# Minibinder mutations against a DUF4258 domain-containing protein

This site on a DUF4258 domain-containing protein from Euryarchaeota poses a mixed chemical problem. Hydrophobic side chains lie among arginines and the polar backbone of a strand, so a binder has to cover greasy surface while making up for the water it strips from polar groups.

Target sequence: MPDYSSKINRFLTEDSFIISNHARTRMFERRVSTAGIIKLLMKGEIIEEYPDDEPCPSVLMLGYIYDQPYHLVTGICEDHLRIITVYLPDELHWINPKIRRKNNDS

Starting minibinder, 78 residues: NMSLAEELKQGVRQQKIFVTEQLEEARQSGSIPEEQIEAAEAALEALFQEAEAEEDAKEINRIAERIFQMFFNAHFGQ

Co-folded model of the target and the binder:
Amino acid sequence: MPDYSSKINRFLTEDSFIISNHARTRMFERRVSTAGIIKLLMKGEIIEEYPDDEPCPSVLMLGYIYDQPYHLVTGICEDHLRIITVYLPDELHWINPKIRRKNNDS
Amino acid sequence: NMSLAEELKQGVRQQKIFVTEQLEEARQSGSIPEEQIEAAEAALEALFQEAEAEEDAKEINRIAERIFQMFFNAHFGQ
């Protein structure tokens, strides 16, 4: 089993992460600073794993900023993290911040 | 396949489009003084040219972060 948490911590320590433009747009829309992203990476919980994602395996993390739940999707590549997107889980797709709705196979 | 540096440059191009649109909206609404808009436009152009000339992905990512911070702080008061 891949040790995603260990890799995330290592790449953060090495300052080896990039933020995609899509993720930066979502950060602006949701008023999430880069410090907020770092907090989510450091303190967030991995709630789903996507080992077959391209170009790199990715994980869905749940974290909280000012008591608001955020989802952060992070690619874990060979030599860096790739911040893919950030958003607040909505009730159309999530029963609660950790549990995905199964209808519509989304 | 596109290199990571080339991918990040394309991201900065999209970022420039987005920020330019937001600065124009701010100009139209009067929410930001014209002098500050003009300064932001000049800084955006300079940072964009730096990113286009850069070959190192980590440095391109840092330039994208500088563009984001400038724009985020102007809008949200950071």
């Amino acid at each position: 089993m891949p040790d995603y948490s260990s890799k995330i911590n290592r790449f953060l320590t090495e300052d080896s992460f990039i933020i995609s433009n899509h993720a930066r747009t979502r950060m602006f829309e949701r008023r999430v600073s880069t410090a907020g992203i770092i907090k989510l990476l450091m303190k967030g919980e991995i709630i789903e794993e996507y080992p077959d994602d391209e170009p790199c395996p990715s994980v869905l993390m749940l974290g909280y900023i000012y008591d608001q739940p955020y989802h952060l999707v992070t690619g874990i590549c060979e030599d860096h993290l790739r911040i893919i997107t950030v958003y607040l889980p909505d009730e159309l797709h999530w029963i609660n911040p950790k549990i995905r709705r199964k209808n519509n196979d989304s | 396949n596109m290199s990571l540096a080339e991918e990040l440059k394309q991201g900065v191009r999209q970022q420039k489009i987005f920020v330019t649109e937001q600065l124009e909206e701010a100009r139209q609404s009067g929410s930001i003084p014209e002098e500050q808009i003009e300064a932001a436009e000049a800084a955006l152009e300079a940072l964009f040219q730096e990113a286009e000339a850069e070959e190192d992905a980590k440095e391109i990512n840092r330039i994208a972060e500088r563009i984001f911070q400038m724009f985020f702080n102007a809008h949200f008061g950071q």

All structures and outcomes here come from prediction rather than measurement. Each design is built on, and compared with, the best one so far, called the parent sequence.

## Q15L and E65Q

Binder Gln15, in helix 1, grazes target Asn21 and Arg24. Binder Glu65, in helix 3, forms a salt bridge with target Arg24 and a hydrogen bond with Thr34. When Q15L and E65Q are introduced, predicted binding improves, and this becomes the parent sequence.

Leu15 rests against target Arg24 and Gln65 against target Phe17. Binder Leu4 also gains contact with target Ile18, and the binder's Gly11 backbone bonds to target Asn21. These gains may outweigh the lost salt bridge, though neither mutation can be credited alone.

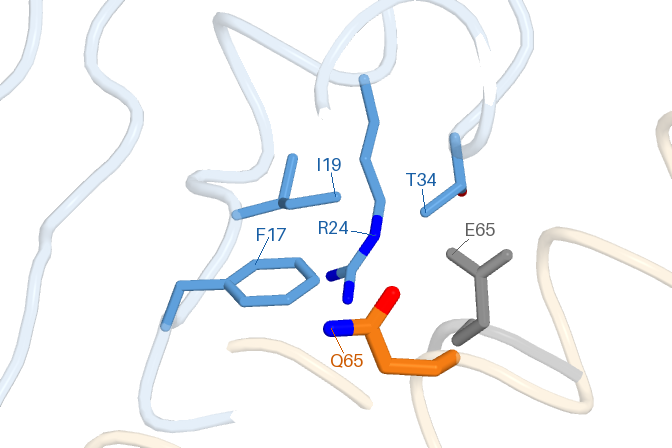
E65Q, with the old side chain gray, the new one orange, and target Phe17, Ile19, Arg24 and Thr34 blue. The close-ups each come from a single predicted structure, whose polar contacts are dashed; the text counts only contacts that most of the models share.

## N1G

Binder Asn1 sits in a loop without lasting target contact. The predicted outcome for N1G is a wash, and the parent sequence stays. Glycine is equally uninvolved, which probably explains the result.

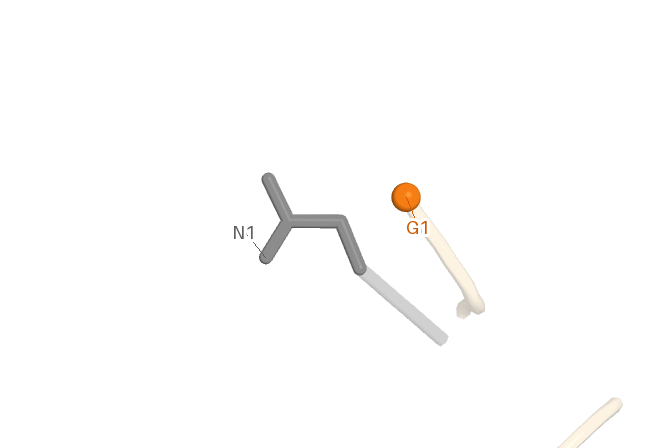
N1G, with no target residue near enough to draw.

## A64Q

Binder Ala64, in helix 3, just brushes target Arg24. Computed against the parent sequence, A64Q is negative for binding and is dropped. Glutamine makes fuller contact with Arg24, but its bulk may crowd the interface.

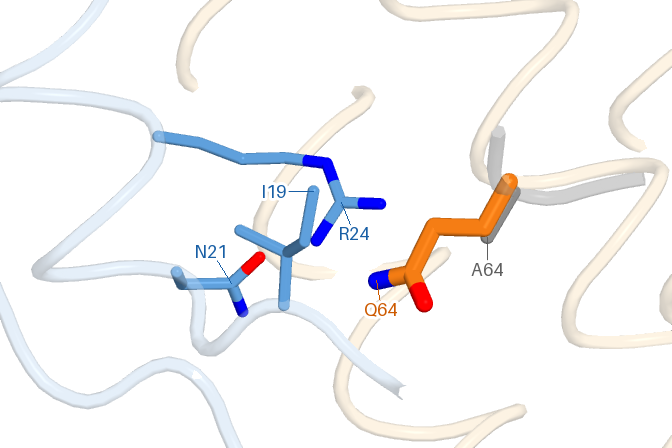
A64Q beside target Ile19, Asn21 and Arg24.

## L4M and A64E

Binder Leu4, in helix 1, lies against target Ile18, while Ala64 skims target Arg24. For L4M with A64E, the predicted consequence is that binding worsens, and neither is kept. Met4 only grazes target His80 and Arg82, and Glu64 forms no salt bridge with target Arg24. Lost packing or an unpaired charge could be responsible.

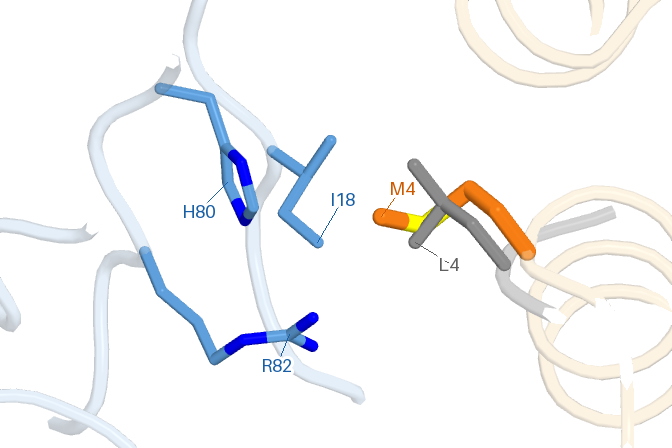
L4M beside target Ile18, His80 and Arg82.

## L4I and L15E

Binder Leu4 and Leu15 contact target Ile18 and Arg24, respectively. L4I with L15E is expected to make the binder far inferior to the parent sequence, which stands.

Ile4 retains its contact, Glu15 forms a salt bridge with target Arg24, and binder Arg62 forms another with target Asp15. However, binder Gly11 loses its backbone bond, and binder Phe18 and Gln22 leave target Phe28. The new charge pairs apparently cannot compensate.

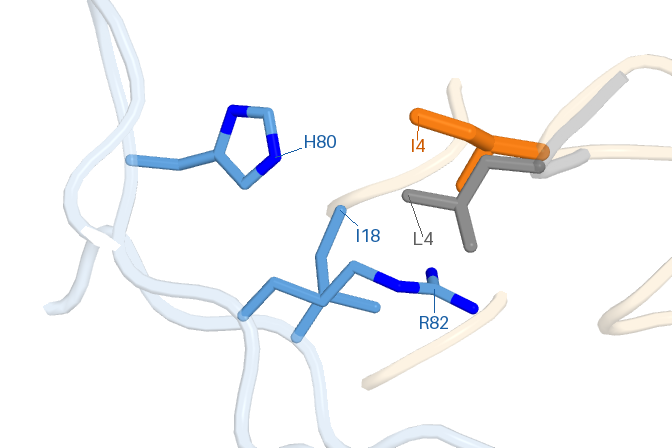
L4I near target Ile18, His80 and Arg82, with the old binder laid onto the new pose.

## F48R

Binder Phe48, in helix 2, has no persistent target contact. Modeled here, F48R appears to impair binding severely and is discarded. Arg48 also stays off the target, yet binder Leu4 and Gly11 lose their contacts. Replacing an aromatic ring with a charge may disturb the packing that aligns the binder's helices.

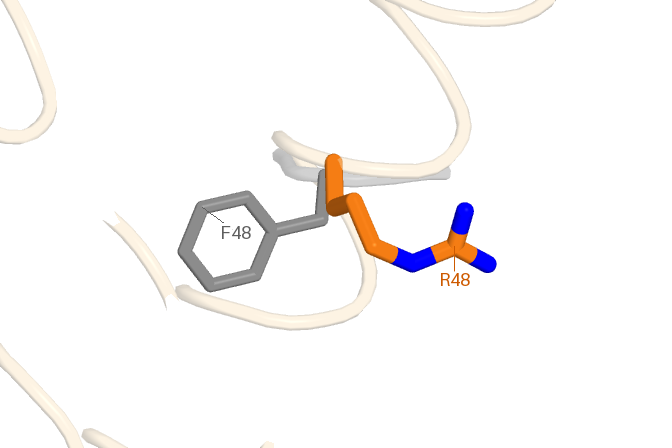
F48R, with no target residue within drawing range.

## L15I and A64I

Binder Leu15 leans on target Arg24, which Ala64 scarcely reaches. When L15I and A64I are introduced, predicted binding is greatly weakened, and both are dropped. Ile15 shifts to target Asn21, and Ile64 gains nothing. Packing against target Ile18, Met27 and Ser33 is lost elsewhere, suggesting that one or both β-branched side chains unseat the helices.

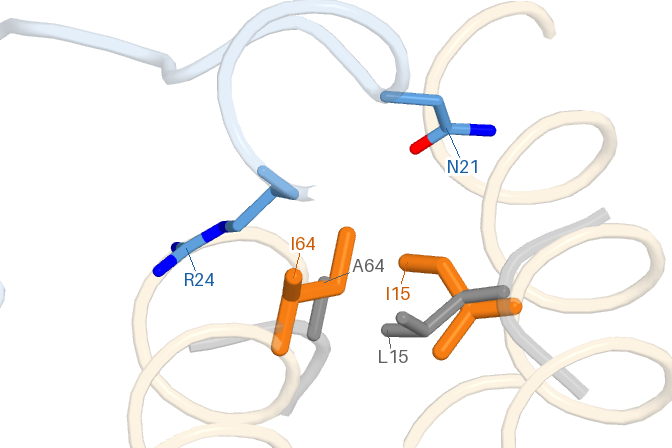
L15I and A64I beside target Asn21 and Arg24.

## L15F and H75M

Binder Leu15 contacts target Arg24, and His75, in helix 3, contacts target Phe28. The computed outcome for L15F with H75M is neither gain nor loss, so the parent sequence remains. Both replacements keep the same partners, suggesting some latitude in side-chain shape.

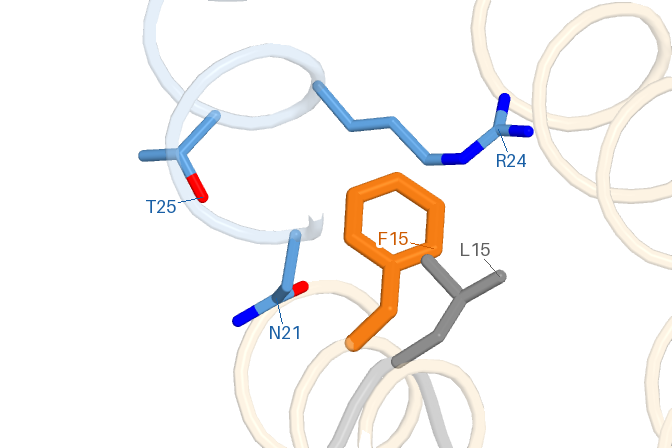
L15F beside target Asn21, Arg24 and Thr25.

## Q14H

Binder Gln14, in helix 1, lightly touches target Asn21. Computed against the parent sequence, Q14H is flat for binding and is not adopted. Histidine makes the same marginal contact, so little seems to be at stake.

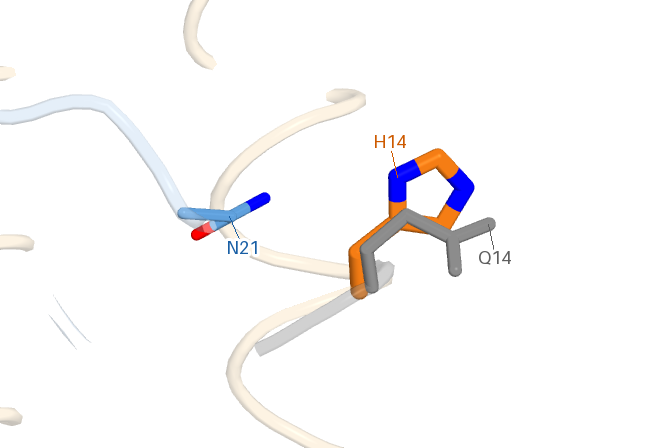
Q14H beside target Asn21.

## G11T

Binder Gly11, in helix 1, hydrogen-bonds through its backbone to target Asn21. For G11T, the prediction is that binding worsens sharply, and glycine stays. Threonine loses that bond and only skims target Ile19, Asn21 and Arg24. Although contacts form elsewhere, binder Gln22 leaves target Phe28. Branching so near the backbone may fit poorly here.

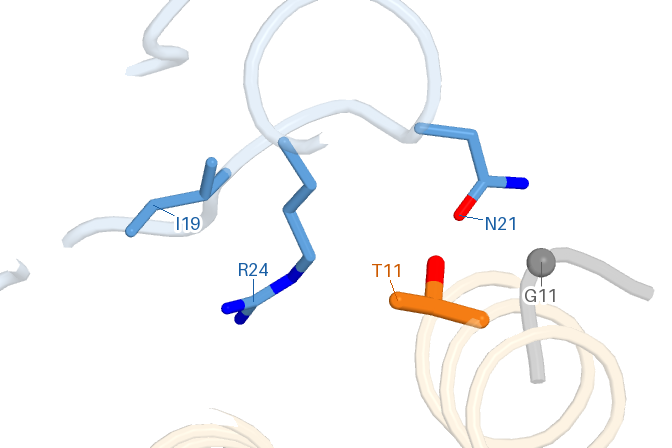
G11T beside target Ile19, Asn21 and Arg24.

## G11N

Binder Gly11 again starts with just its backbone bond to target Asn21. G11N is expected to make the binder superior to the parent sequence, and it is carried forward.

Asn11 keeps that bond and adds hydrogen bonds to the target's Ile19 backbone and to Arg24. Its amide can both donate and accept, which plausibly suits a spot between a strand's backbone and an arginine.

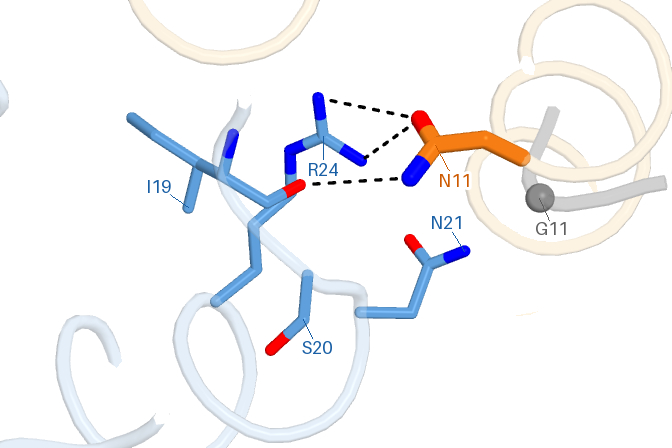
G11N beside target Ile19, Ser20, Asn21 and Arg24.

## N11T and F18L

Binder Asn11 bonds to target Ile19, Asn21 and Arg24, while binder Phe18, also in helix 1, meets target Phe28. Modeled together, N11T and F18L appear to impair binding severely and are discarded. The binder cannot be placed reliably, so its new contacts are unknown. Threonine's earlier result makes it a suspect, but F18L may contribute.

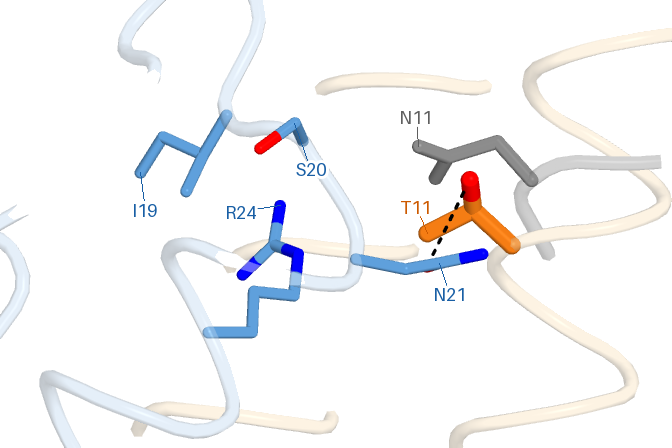
N11T with target Ile19, Ser20, Asn21 and Arg24.

## L15I and F72Y

Binder Leu15 contacts target Arg24, and Phe72, in helix 3, covers the target loop of Arg31, Val32 and Ser33. When L15I and F72Y are introduced, predicted binding weakens, and neither is kept.

Both retain their packing, and Tyr72 adds hydrogen bonds to the loop's backbone. However, binder Asn11 loses its bond to target Asn21, and binder Gln22 leaves target Phe28. The local gain seems too small to offset these losses.

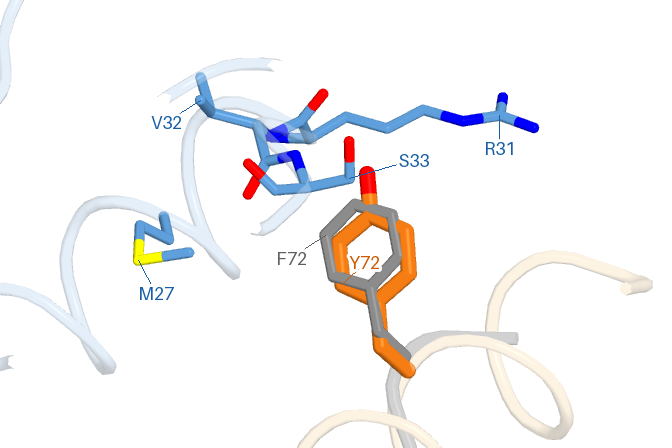
F72Y beside target Met27, Arg31, Val32 and Ser33.

## H75L

Binder His75 sits against target Phe28. The predicted outcome for H75L is a wash, leaving the parent sequence in place. Leucine covers the same ring, as methionine does, so this contact probably needs no particular histidine chemistry.

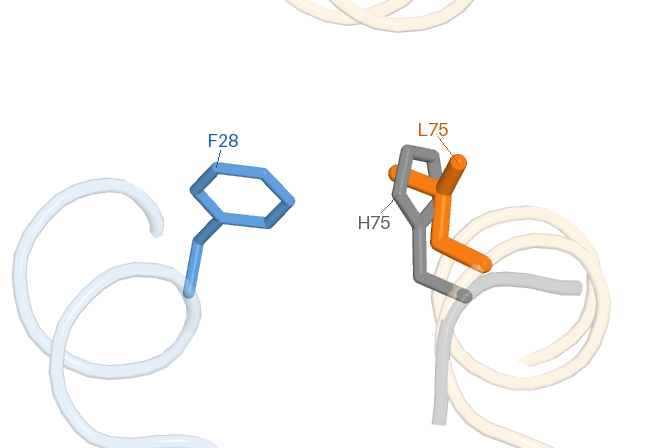
H75L beside target Phe28.

## Q65D and F71L

In the current parent sequence, binder Gln65 both contacts target Phe17 and bonds to its backbone. Binder Phe71, in helix 3, meets target Phe28. Computed together, Q65D and F71L are negative for binding and are dropped.

Leu71 retains its partner, but Asp65 turns to target Thr34, and binder Asn11 loses its bonds to target Ile19 and Arg24. Aspartate is shorter and lacks an amide donor, which may matter, though its effect is not isolated.

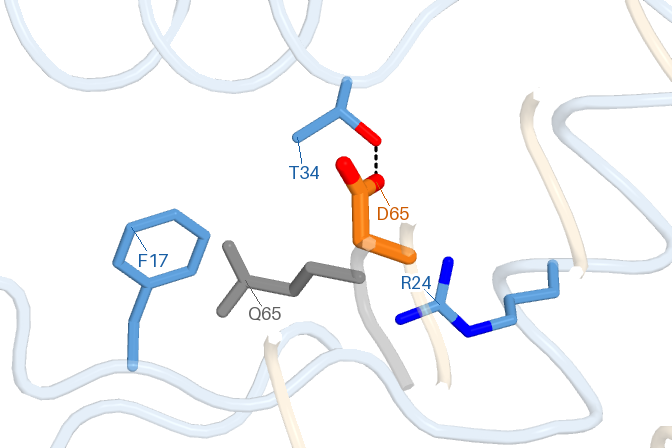
Q65D beside target Phe17, Arg24 and Thr34.

## K16R

Binder Lys16, in helix 1, makes no sustained target contact. For K16R, the prediction is that binding holds, and the parent sequence is retained. Arginine keeps the charge and likewise stays clear of the target, presumably why little changes.

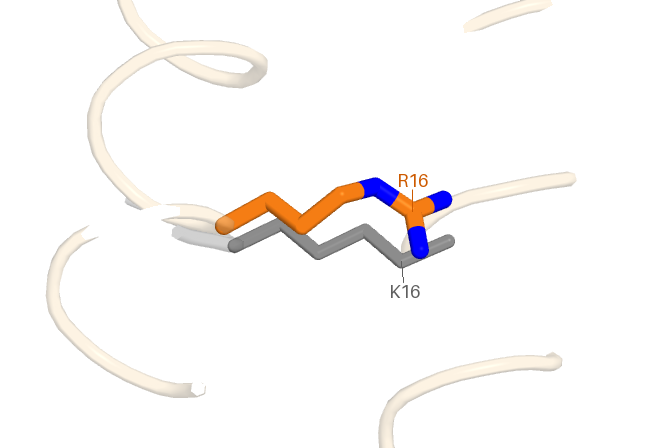
K16R, with no target residue close enough to show.

## F68I

Binder Phe68, in helix 3, presses against Arg24 and Met27 on a target helix. F68I is expected to make the binder far inferior, so phenylalanine stays. Isoleucine only grazes target Ile19, Arg24 and Thr34, and binder Asn61 and Gln65 lose their bonds to the target's Phe17 backbone. The large ring probably fills space that keeps neighboring polar contacts aligned.

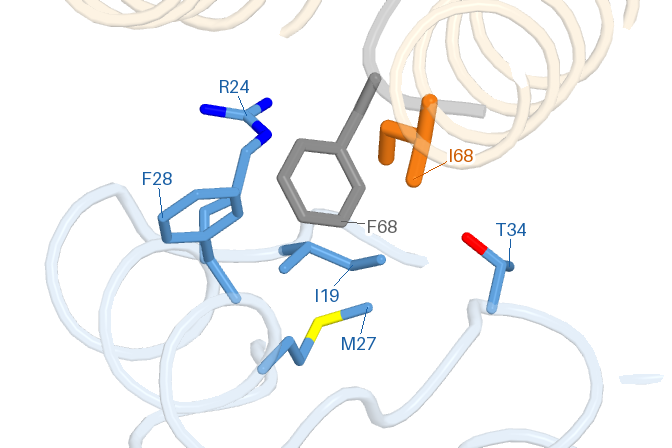
F68I among target Ile19, Arg24, Met27, Phe28 and Thr34.

## Q65W

Binder Gln65 engages target Phe17 through packing and a hydrogen bond. As modeled, Q65W appears to impair binding and is not kept. Tryptophan lies against target Asp15 and Phe17 without that bond, and binder Asn11 loses its bond to target Asn21. Extra surface seems a poor substitute for these polar contacts.

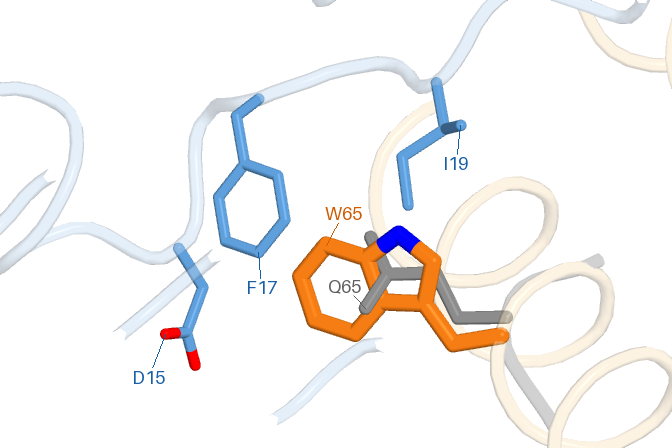
Q65W beside target Asp15, Phe17 and Ile19.

## A64V and F76L

Binder Ala64 brushes target Arg24, while Phe76, late in helix 3, spans target Phe28 and Arg31. When A64V and F76L are introduced, predicted binding is greatly weakened, and both are discarded.

Leu76 reaches only Arg31, and Val64 gains nothing. Binder Asn11 loses its bonds to target Ile19 and Arg24, and binder Leu15 also leaves Arg24. Crowding at position 64, the missing ring, or both could explain the loss.

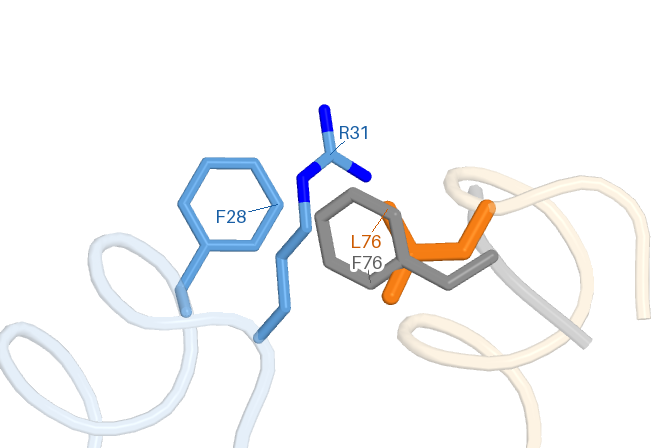
F76L beside target Phe28 and Arg31.

## Q15L, E65Q and G11N together

The best design carries these three mutations. It is predicted to bind far better than the starting design, with a confidently modeled interface.

Final sequence: NMSLAEELKQNVRQLKIFVTEQLEEARQSGSIPEEQIEAAEAALEALFQEAEAEEDAKEINRIAQRIFQMFFNAHFGQ

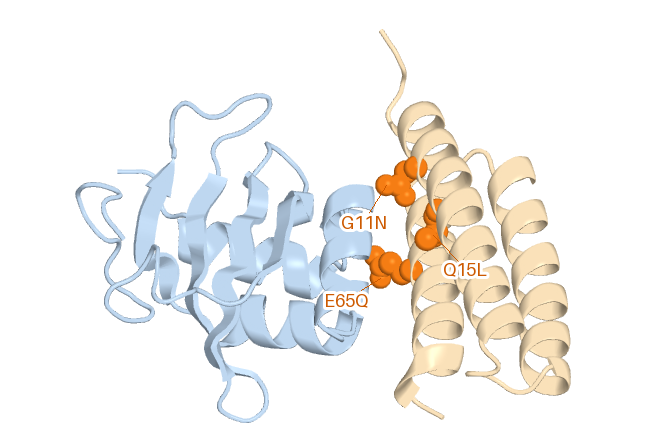
The final complex, with the target pale blue, the binder pale orange, and side chains that differ from the start as orange spheres.

## What this target wants from a binder

Along the target strand, the predictions favor amides that bond to backbone: binder Asn11 to target Ile19, and binder Asn61 and Gln65 to target Phe17. Nearby, binder Leu8 covers target Ile18 and binder Glu7 pairs with target Arg82, though neither is tested by mutation.

Over the target helix and loop, they favor hydrophobic cover. Binder Leu15 and Phe68 meet target Arg24, and binder Phe72 covers the loop. Binder Phe18, Gln22, Phe71, His75 and Phe76 surround target Phe28. The case for an aromatic ring is clearest at position 68, whereas position 75 also accepts leucine or methionine.

In the binder, the predictions argue against threonine at 11, arginine at 48, tryptophan at 65 and enlarging Ala64, although only glutamine is tested alone there. They also disfavor adding a salt bridge or hydrogen bond at the expense of existing contacts.